# Designing a minibinder against an acyl-CoA thioesterase

A phenylalanine on a loop marks one end of the binding site on this target, an acyl-CoA thioesterase from Actinomycetota. Beside it lies a largely nonpolar helical surface, bordered by a β-strand whose backbone is open to hydrogen bonding. The binder is a 66-residue miniprotein. All structures and binding outcomes here come from computation, not experiment.

Target sequence: MDSPFRHRFRVRYAECDPQGVVFNAHYLAYADVVMTELWRQGVPGGYPAMIDAGADMVVAEANLRFRSSARFDDELDAQLAVTRLGTTGMTTLIRLLSDGELVCEIDLRHVFVAADGSGKVPIPDPVRNGLEPHLAEPATDAVSS

Starting binder: SRDLRRLAEFLIEVEKAQRASPPEYVEAENGSTALTLPDGRLIVEVDGYRFLVDMSDESLNIKNIS

Modelled complex:
Amino acid sequence: MDSPFRHRFRVRYAECDPQGVVFNAHYLAYADVVMTELWRQGVPGGYPAMIDAGADMVVAEANLRFRSSARFDDELDAQLAVTRLGTTGMTTLIRLLSDGELVCEIDLRHVFVAADGSGKVPIPDPVRNGLEPHLAEPATDAVSS
Amino acid sequence: SRDLRRLAEFLIEVEKAQRASPPEYVEAENGSTALTLPDGRLIVEVDGYRFLVDMSDESLNIKNIS
């Protein structure tokens, strides 16, 4: 069992303040990049194909914890675990590491919706199939939540 | 997702603005807005969605309140 989805990328100058430190809010943009890459690799046709088939996602909640700072030209190793797959919702935990050191932890909660805005929809089968290999054991995500 | 990307892009603008001269209200060209509440949290509107946002040096917490 290899639960985490992994993606590596390098911090670019445009993402940093004048001291070369990544803006805190930019870690949310990194989360989007990692999620998009997960779809590209795990869902036929990627995120655009899900949209074209009539489904989209809405962020219900995001919680980021900043453990250390990343700087210009650092390589970030992203590790994404799907922590829950429900009928219309999902949660993910993304850990961003630089040279083995934890930089940021990102908890996301998404709800699947019709792309036309008409309401919640079940997670599409092709998407569920692509996410299931990354479903983590439930040790840290209580069912009551 | 489109809302996550747009939210991130706008919050980067908010963070930059707060470092320069922390305003009570921010409005981007695309119509996104942030209003600073008395307790320091933000009411953020991006792409038709409304969020309660708590930004600090230690964390960023976002809840959709649409």

The binder's first helix lies across the site. At its start, S1, D3 and L4 meet the region around target D32, V58 and V59. In the middle, L7, A8 and I12 cover target A25, H26, L28 and A29, and at its end, E15, K16 and R19 gather around the phenylalanine, target F23. Binder residues 58 to 64 run antiparallel to the target strand, pairing backbone to backbone.

Each step mutates the running best, initially the starting binder, and is compared with it. Mutations always refer to binder positions.

1. E15→Y leaves computed binding about the same. The glutamate rests against target F23 and N24 and hydrogen-bonds to the backbone of N24 and A25, at the start of a helix, where free NH groups suit a carboxylate. Tyrosine only grazes A25. The contacts do not explain why this loss is tolerated, and the running best keeps E15.

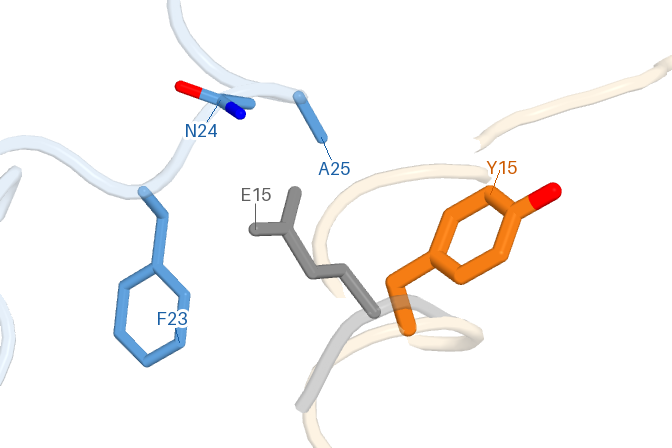
E15→Y beside target F23, N24 and A25, with the old side chain in gray, the new one in orange and target residues in blue. Only one of the repeated predictions is pictured each time, with dashes for its possible hydrogen bonds; the discussion ignores those that don't recur across predictions.

2. With A8→K + R19→S, predicted affinity holds steady. Lysine keeps alanine's contacts with target L28 and A29 and also reaches H26. Serine gives up arginine's salt bridge to target D17 and its contact with F23. Either both mutations matter little or their effects cancel. Neither is carried forward.

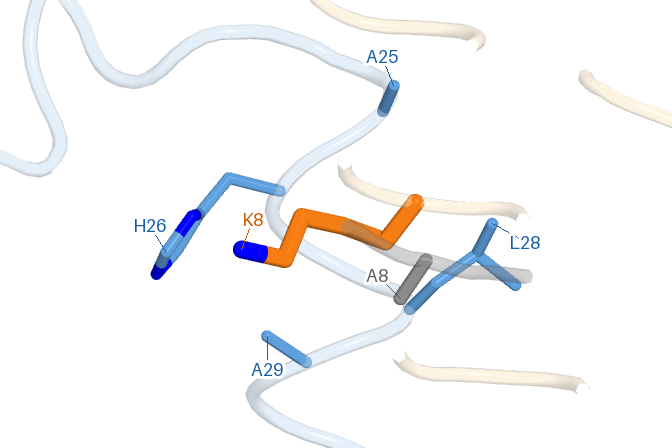
A8→K with target A25, H26, L28 and A29.

3. S1→K is predicted to bind about as well as the running best. Serine touches target M57 and bonds through its backbone to D32. Lysine makes a salt bridge with target D32, hydrogen-bonds to T36, Y47, D56 and M57, and lies against M35. Ordering a flexible side chain at the chain's end may cost as much as these contacts return. S1 stays.

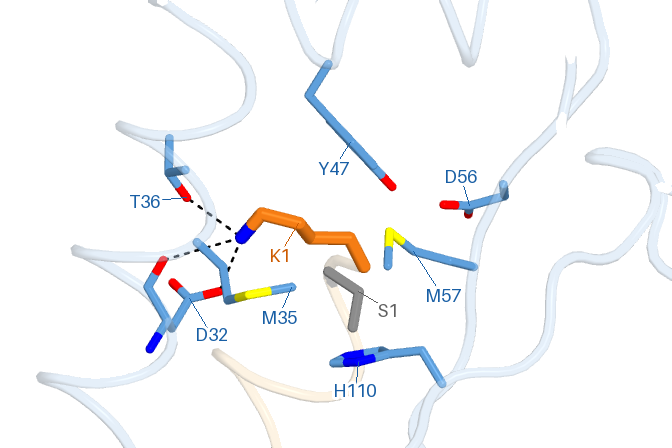
S1→K among target D32, M35, T36, Y47, D56 and M57.

4. S1→D + A8→L underperforms in silico and is dropped. Aspartate loses serine's hydrogen bond to target D32 and brings a like charge near it. Leucine meets the same target L28 and A29 as alanine, while binder D3 loses its close fit against target V58 and V59, and binder L7 leaves target L28. Repulsion, bulk under the helix or both could be responsible.

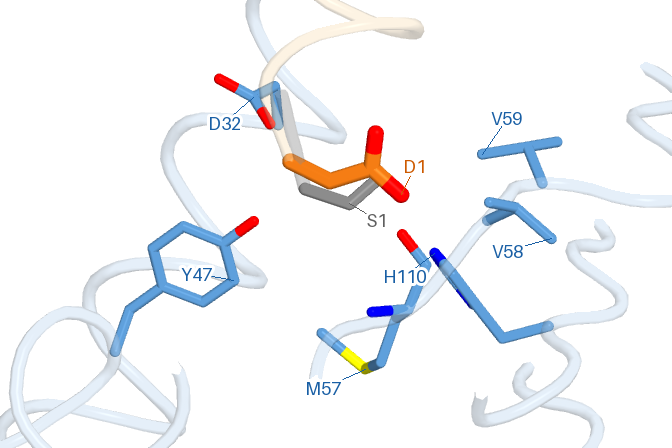
S1→D near target D32, Y47, M57, V59 and H110.

5. L11→V makes no real difference to computed binding. Leucine only brushes target A25 and L28, whereas valine settles against A25. Other contacts slip, including the hydrogen bond from binder N61 to target N63, so a local gain may be offset elsewhere. The running best retains L11.

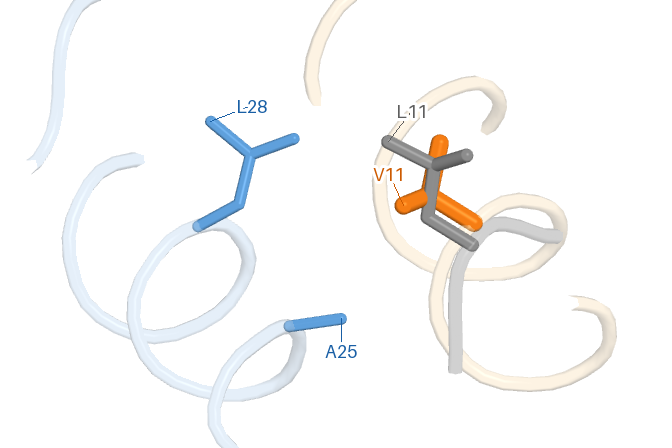
L11→V next to target A25 and L28.

6. S1→Y + L4→H performs on a par with the running best in silico. Tyrosine trades the bond to target D32 for contact with Y47 and I51 and backbone bonds to D56 and M57. Histidine occupies leucine's place among target L28, D32, V59 and L108, adding hydrogen bonds to the backbone of L28 and D32. Those bonds may pay for placing a polar ring in a mostly nonpolar pocket. The pair is not kept.

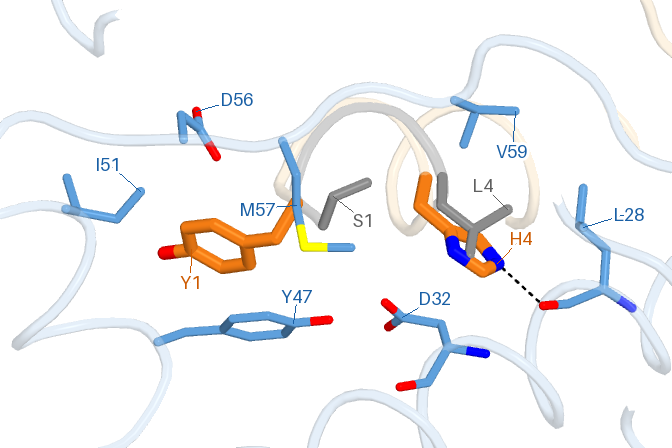
S1→Y + L4→H with target L28, D32, Y47, I51, D56, M57 and V59.

7. After S1→N, predicted affinity is essentially unchanged. Asparagine preserves the backbone bond to target D32 and exchanges contact with M57 for a hydrogen bond to Y47. Quite different side chains have now fared alike here, which suggests that extra contacts at the terminus are worth little. Serine remains.

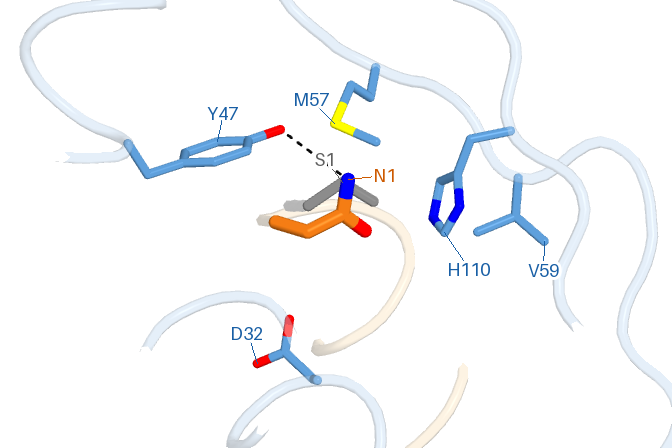
S1→N beside target D32, Y47 and M57.

8. With L4→K + L11→W, computed binding goes down. Lysine stays near target D32 and V59 and reaches M57, but loses leucine's contacts with L28 and L108. Tryptophan leans on target A25, and binder S1 loses its bond to target D32. A charged side chain probably fills the leucine's pocket poorly, although tryptophan's bulk may also contribute. Both are discarded.

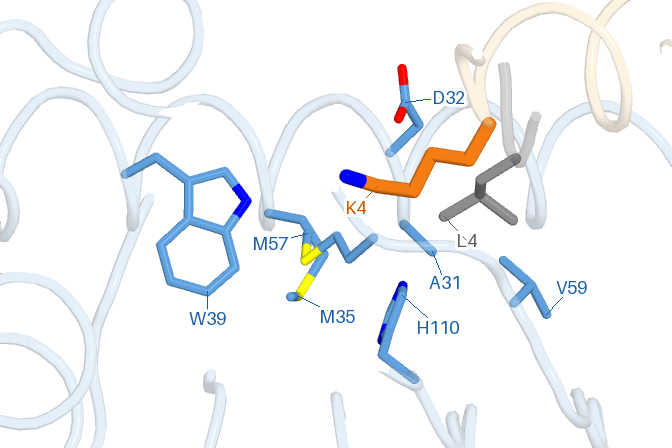
L4→K among target A31, D32, M35, W39, M57 and V59.

9. R2→K + E58→G is predicted to bind worse and is set aside. Position 2 loses only a glancing contact with target Y47. At position 58, the backbone hydrogen bond to target F66 disappears. Glycine has the atoms to make that bond, so its flexibility may be fraying the end of the paired strand, though the mutations are not tested separately.

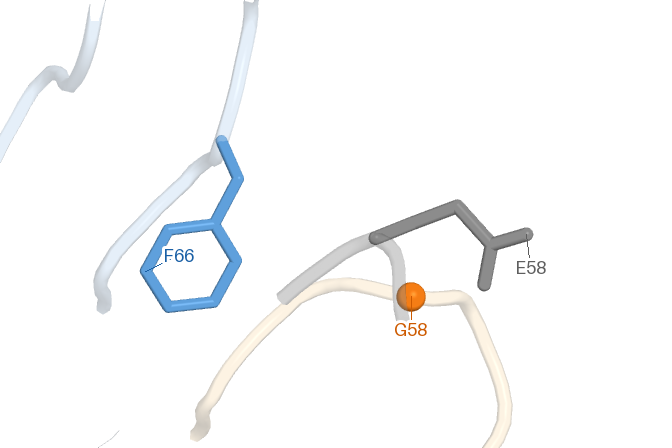
E58→G next to target F66.

10. D57→W leaves predicted affinity about where it was. Like aspartate, tryptophan in this binder loop only skims target N24 and F66. A large nonpolar ring generally helps when it can be buried, and this one appears to find no such place. The starting binder is still the running best.

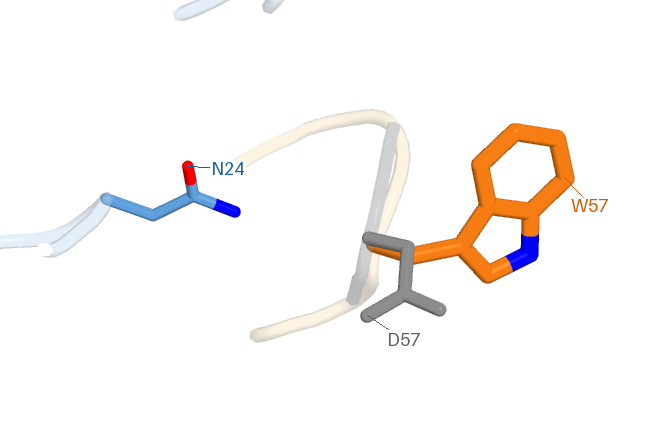
D57→W near target N24.

11. I12→V + D57→P outperforms the running best in silico and replaces it. Valine keeps isoleucine's contacts with target A25 and H26 and adds F23, while binder L4 gains target A31. Proline stays as loosely associated with target N24 and F66 as aspartate was. The smaller valine may seat the helix better, or proline may stiffen the loop leading into the paired strand. Neither can be credited alone.

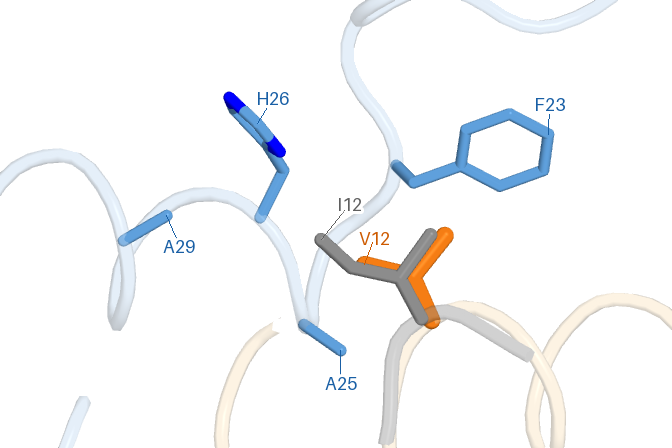
I12→V with target F23, A25, H26 and A29.

12. With A8→L + R19→M, predicted affinity falls sharply, and the pair is rejected. Methionine keeps contact with target F23 but cannot form the salt bridge to D17. Leucine again meets target L28 and A29, and binder L7 again loses target L28. Since step 2 tolerates losing the salt bridge, suspicion rests on leucine. Its branched side chain may wedge the helix away, where the flexible lysine of that step could bend aside.

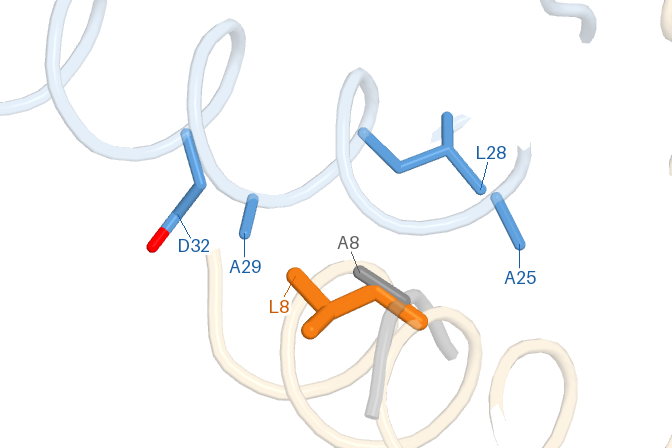
A8→L beside target A25, L28, A29 and D32.

13. D3→L makes computed binding go up. Aspartate lies against target V58 and V59 and hydrogen-bonds to the backbone of V59. Leucine gives up the bond but keeps both valines as neighbors. The likely gain comes from covering nonpolar side chains with another, without the cost of stripping water from a charge. L3 joins V12 and P57 in the running best.

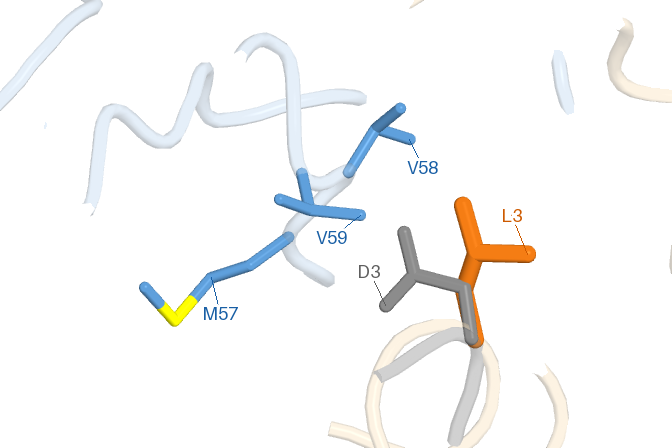
D3→L against target M57, V58 and V59.

14. V26→L + S59→G is predicted to bind better, and both mutations are carried forward. Position 26, in the binder's first strand, has no lasting target contact with either side chain. Glycine at 59, like serine, only grazes target L64 and F66, and now R65 as well. These contacts do not account for the gain, which might arise within the binder's own fold.

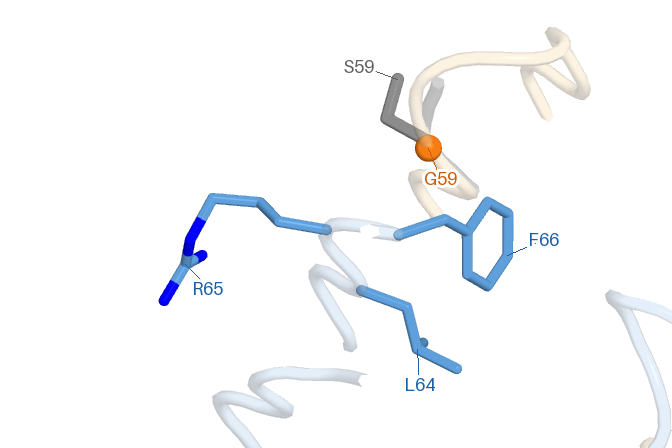
S59→G alongside target L64, R65 and F66.

15. E15→D underperforms in silico, so glutamate stays. Aspartate still bonds to the backbone of target N24 and A25, but rests on A25 instead of F23 and N24, and binder V12 also loses target F23. Lost contact alone is a poor explanation, because tyrosine loses more in step 1 without penalty, albeit in an earlier design. Perhaps holding the same bonds with a shorter side chain pulls the helix out of position.

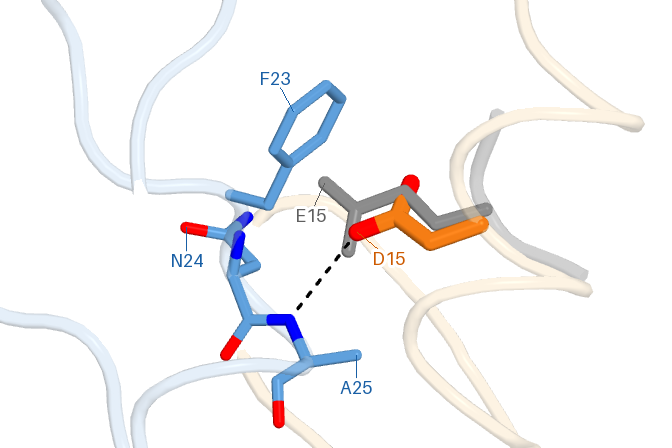
E15→D with target F23, N24 and A25.

16. For L3→P + L7→R, computed binding goes down. Proline loses leucine's hold on target V58 and V59, and arginine only brushes target L28, which leucine had covered. Binder Y49 and F51 also come away from the target valines. Both mutations plausibly weaken the same nonpolar cluster, and neither is kept.

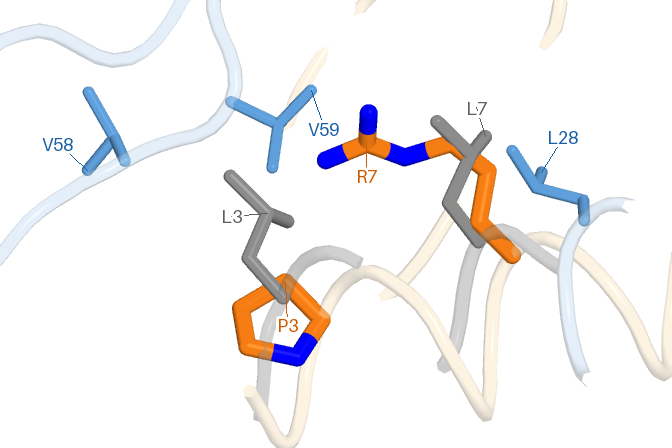
L3→P + L7→R near target L28, V58 and V59.

17. R19→H + G59→S has little effect on predicted affinity. Histidine loses arginine's contacts with target D17 and F23, again suggesting that the salt bridge is dispensable. Serine skims target L64, R65 and F66 just as glycine does. This hints that binder L26 matters more than G59 in step 14, though the accompanying histidine leaves that uncertain. The running best is unchanged.

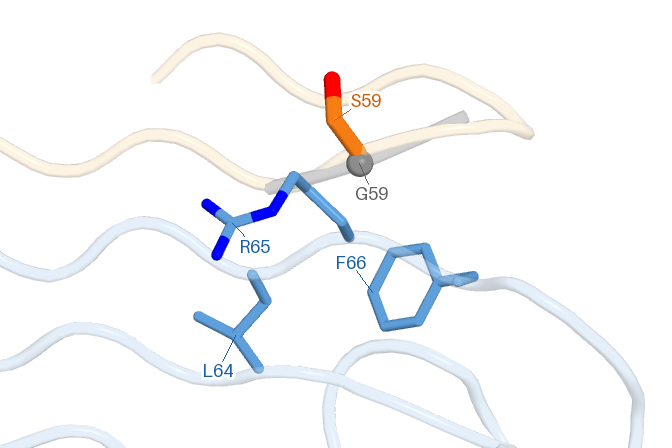
G59→S alongside target L64, R65 and F66.

18. L11→K + K16→F is predicted to bind far worse and is discarded. Lysine presses on target A25, which leucine only approached, and phenylalanine takes over the contact with target F23. Meanwhile binder L4, E15 and I62 lose their close fit against target V59, N24 and A62, respectively. Such scattered losses suggest a shifted binder, perhaps from placing a charge beside a nonpolar surface, but either mutation could be the cause.

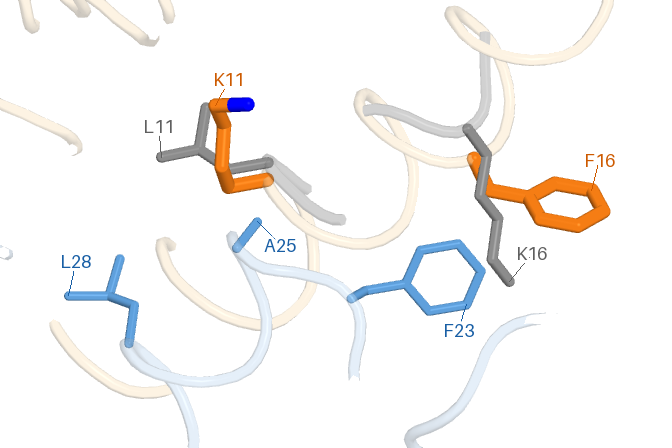
L11→K + K16→F with target F23, A25 and L28.

19. With E58→L, computed binding stays level, and the running best keeps glutamate. Leucine makes the same backbone hydrogen bond to target F66. Read alongside the glycine of step 9, this suggests that backbone shape matters more here than side-chain charge.

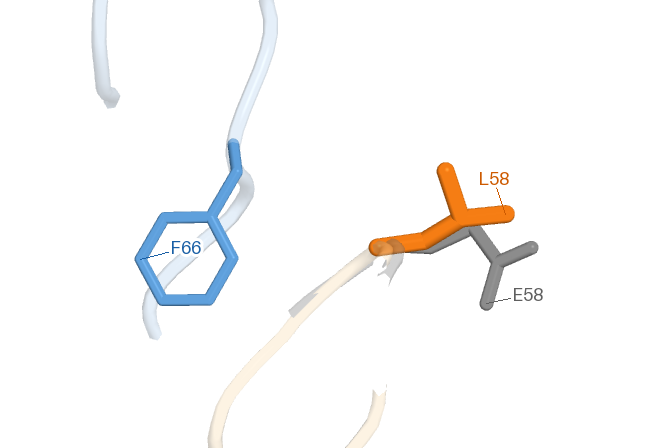
E58→L next to target F66.

The best design overall comes from step 14 and carries D3→L + I12→V + V26→L + D57→P + S59→G. It is predicted to bind far better than the starting binder, and its interface is modelled with confidence.

Final binder: SRLLRRLAEFLVEVEKAQRASPPEYLEAENGSTALTLPDGRLIVEVDGYRFLVDMSPEGLNIKNIS

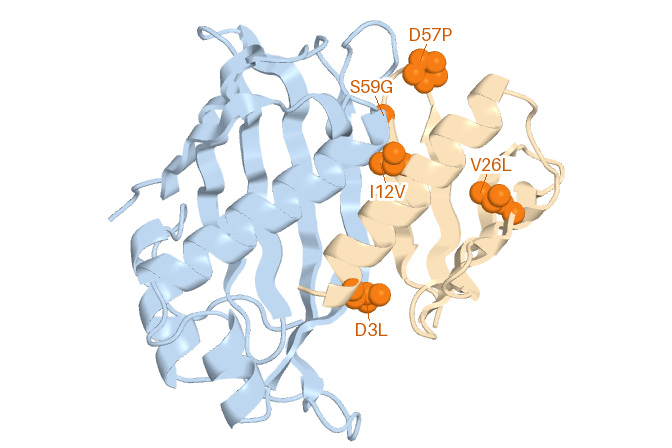
The final complex, with the target in pale blue, the binder in pale orange and side chains that differ from the start as orange spheres.

The predictions favor a helix with a closely fitting nonpolar face. Leucines at binder positions 3, 4 and 7 cover target L28, V58 and V59, supported by binder Y49 and F51. Leucine at 3 has the clearest evidence, since it raises predicted affinity on its own. Farther along, the favored helix has compact side chains, alanine at 8 and valine at 12, and glutamate is preferred to aspartate at 15 for reaching the backbone of target N24 and A25.

The rest of the modelled interface is carried by strand pairing, with binder positions 58, 60, 62 and 64 bonded to the backbone of target F66, L64, A62 and A60. Glutamate and leucine serve equally at 58. Binder L26, P57 and G59 belong to favored pairs, although their separate contributions are unknown. Extra contacts at position 1 and the salt bridge at 19 appear to add little.

The predictions disfavor designs with aspartate at 1 or 15, proline at 3, positive charges at 4, 7 or 11, leucine at 8, or glycine at 58. Apart from aspartate at 15, each is seen only alongside another mutation, so these cautions remain inferences.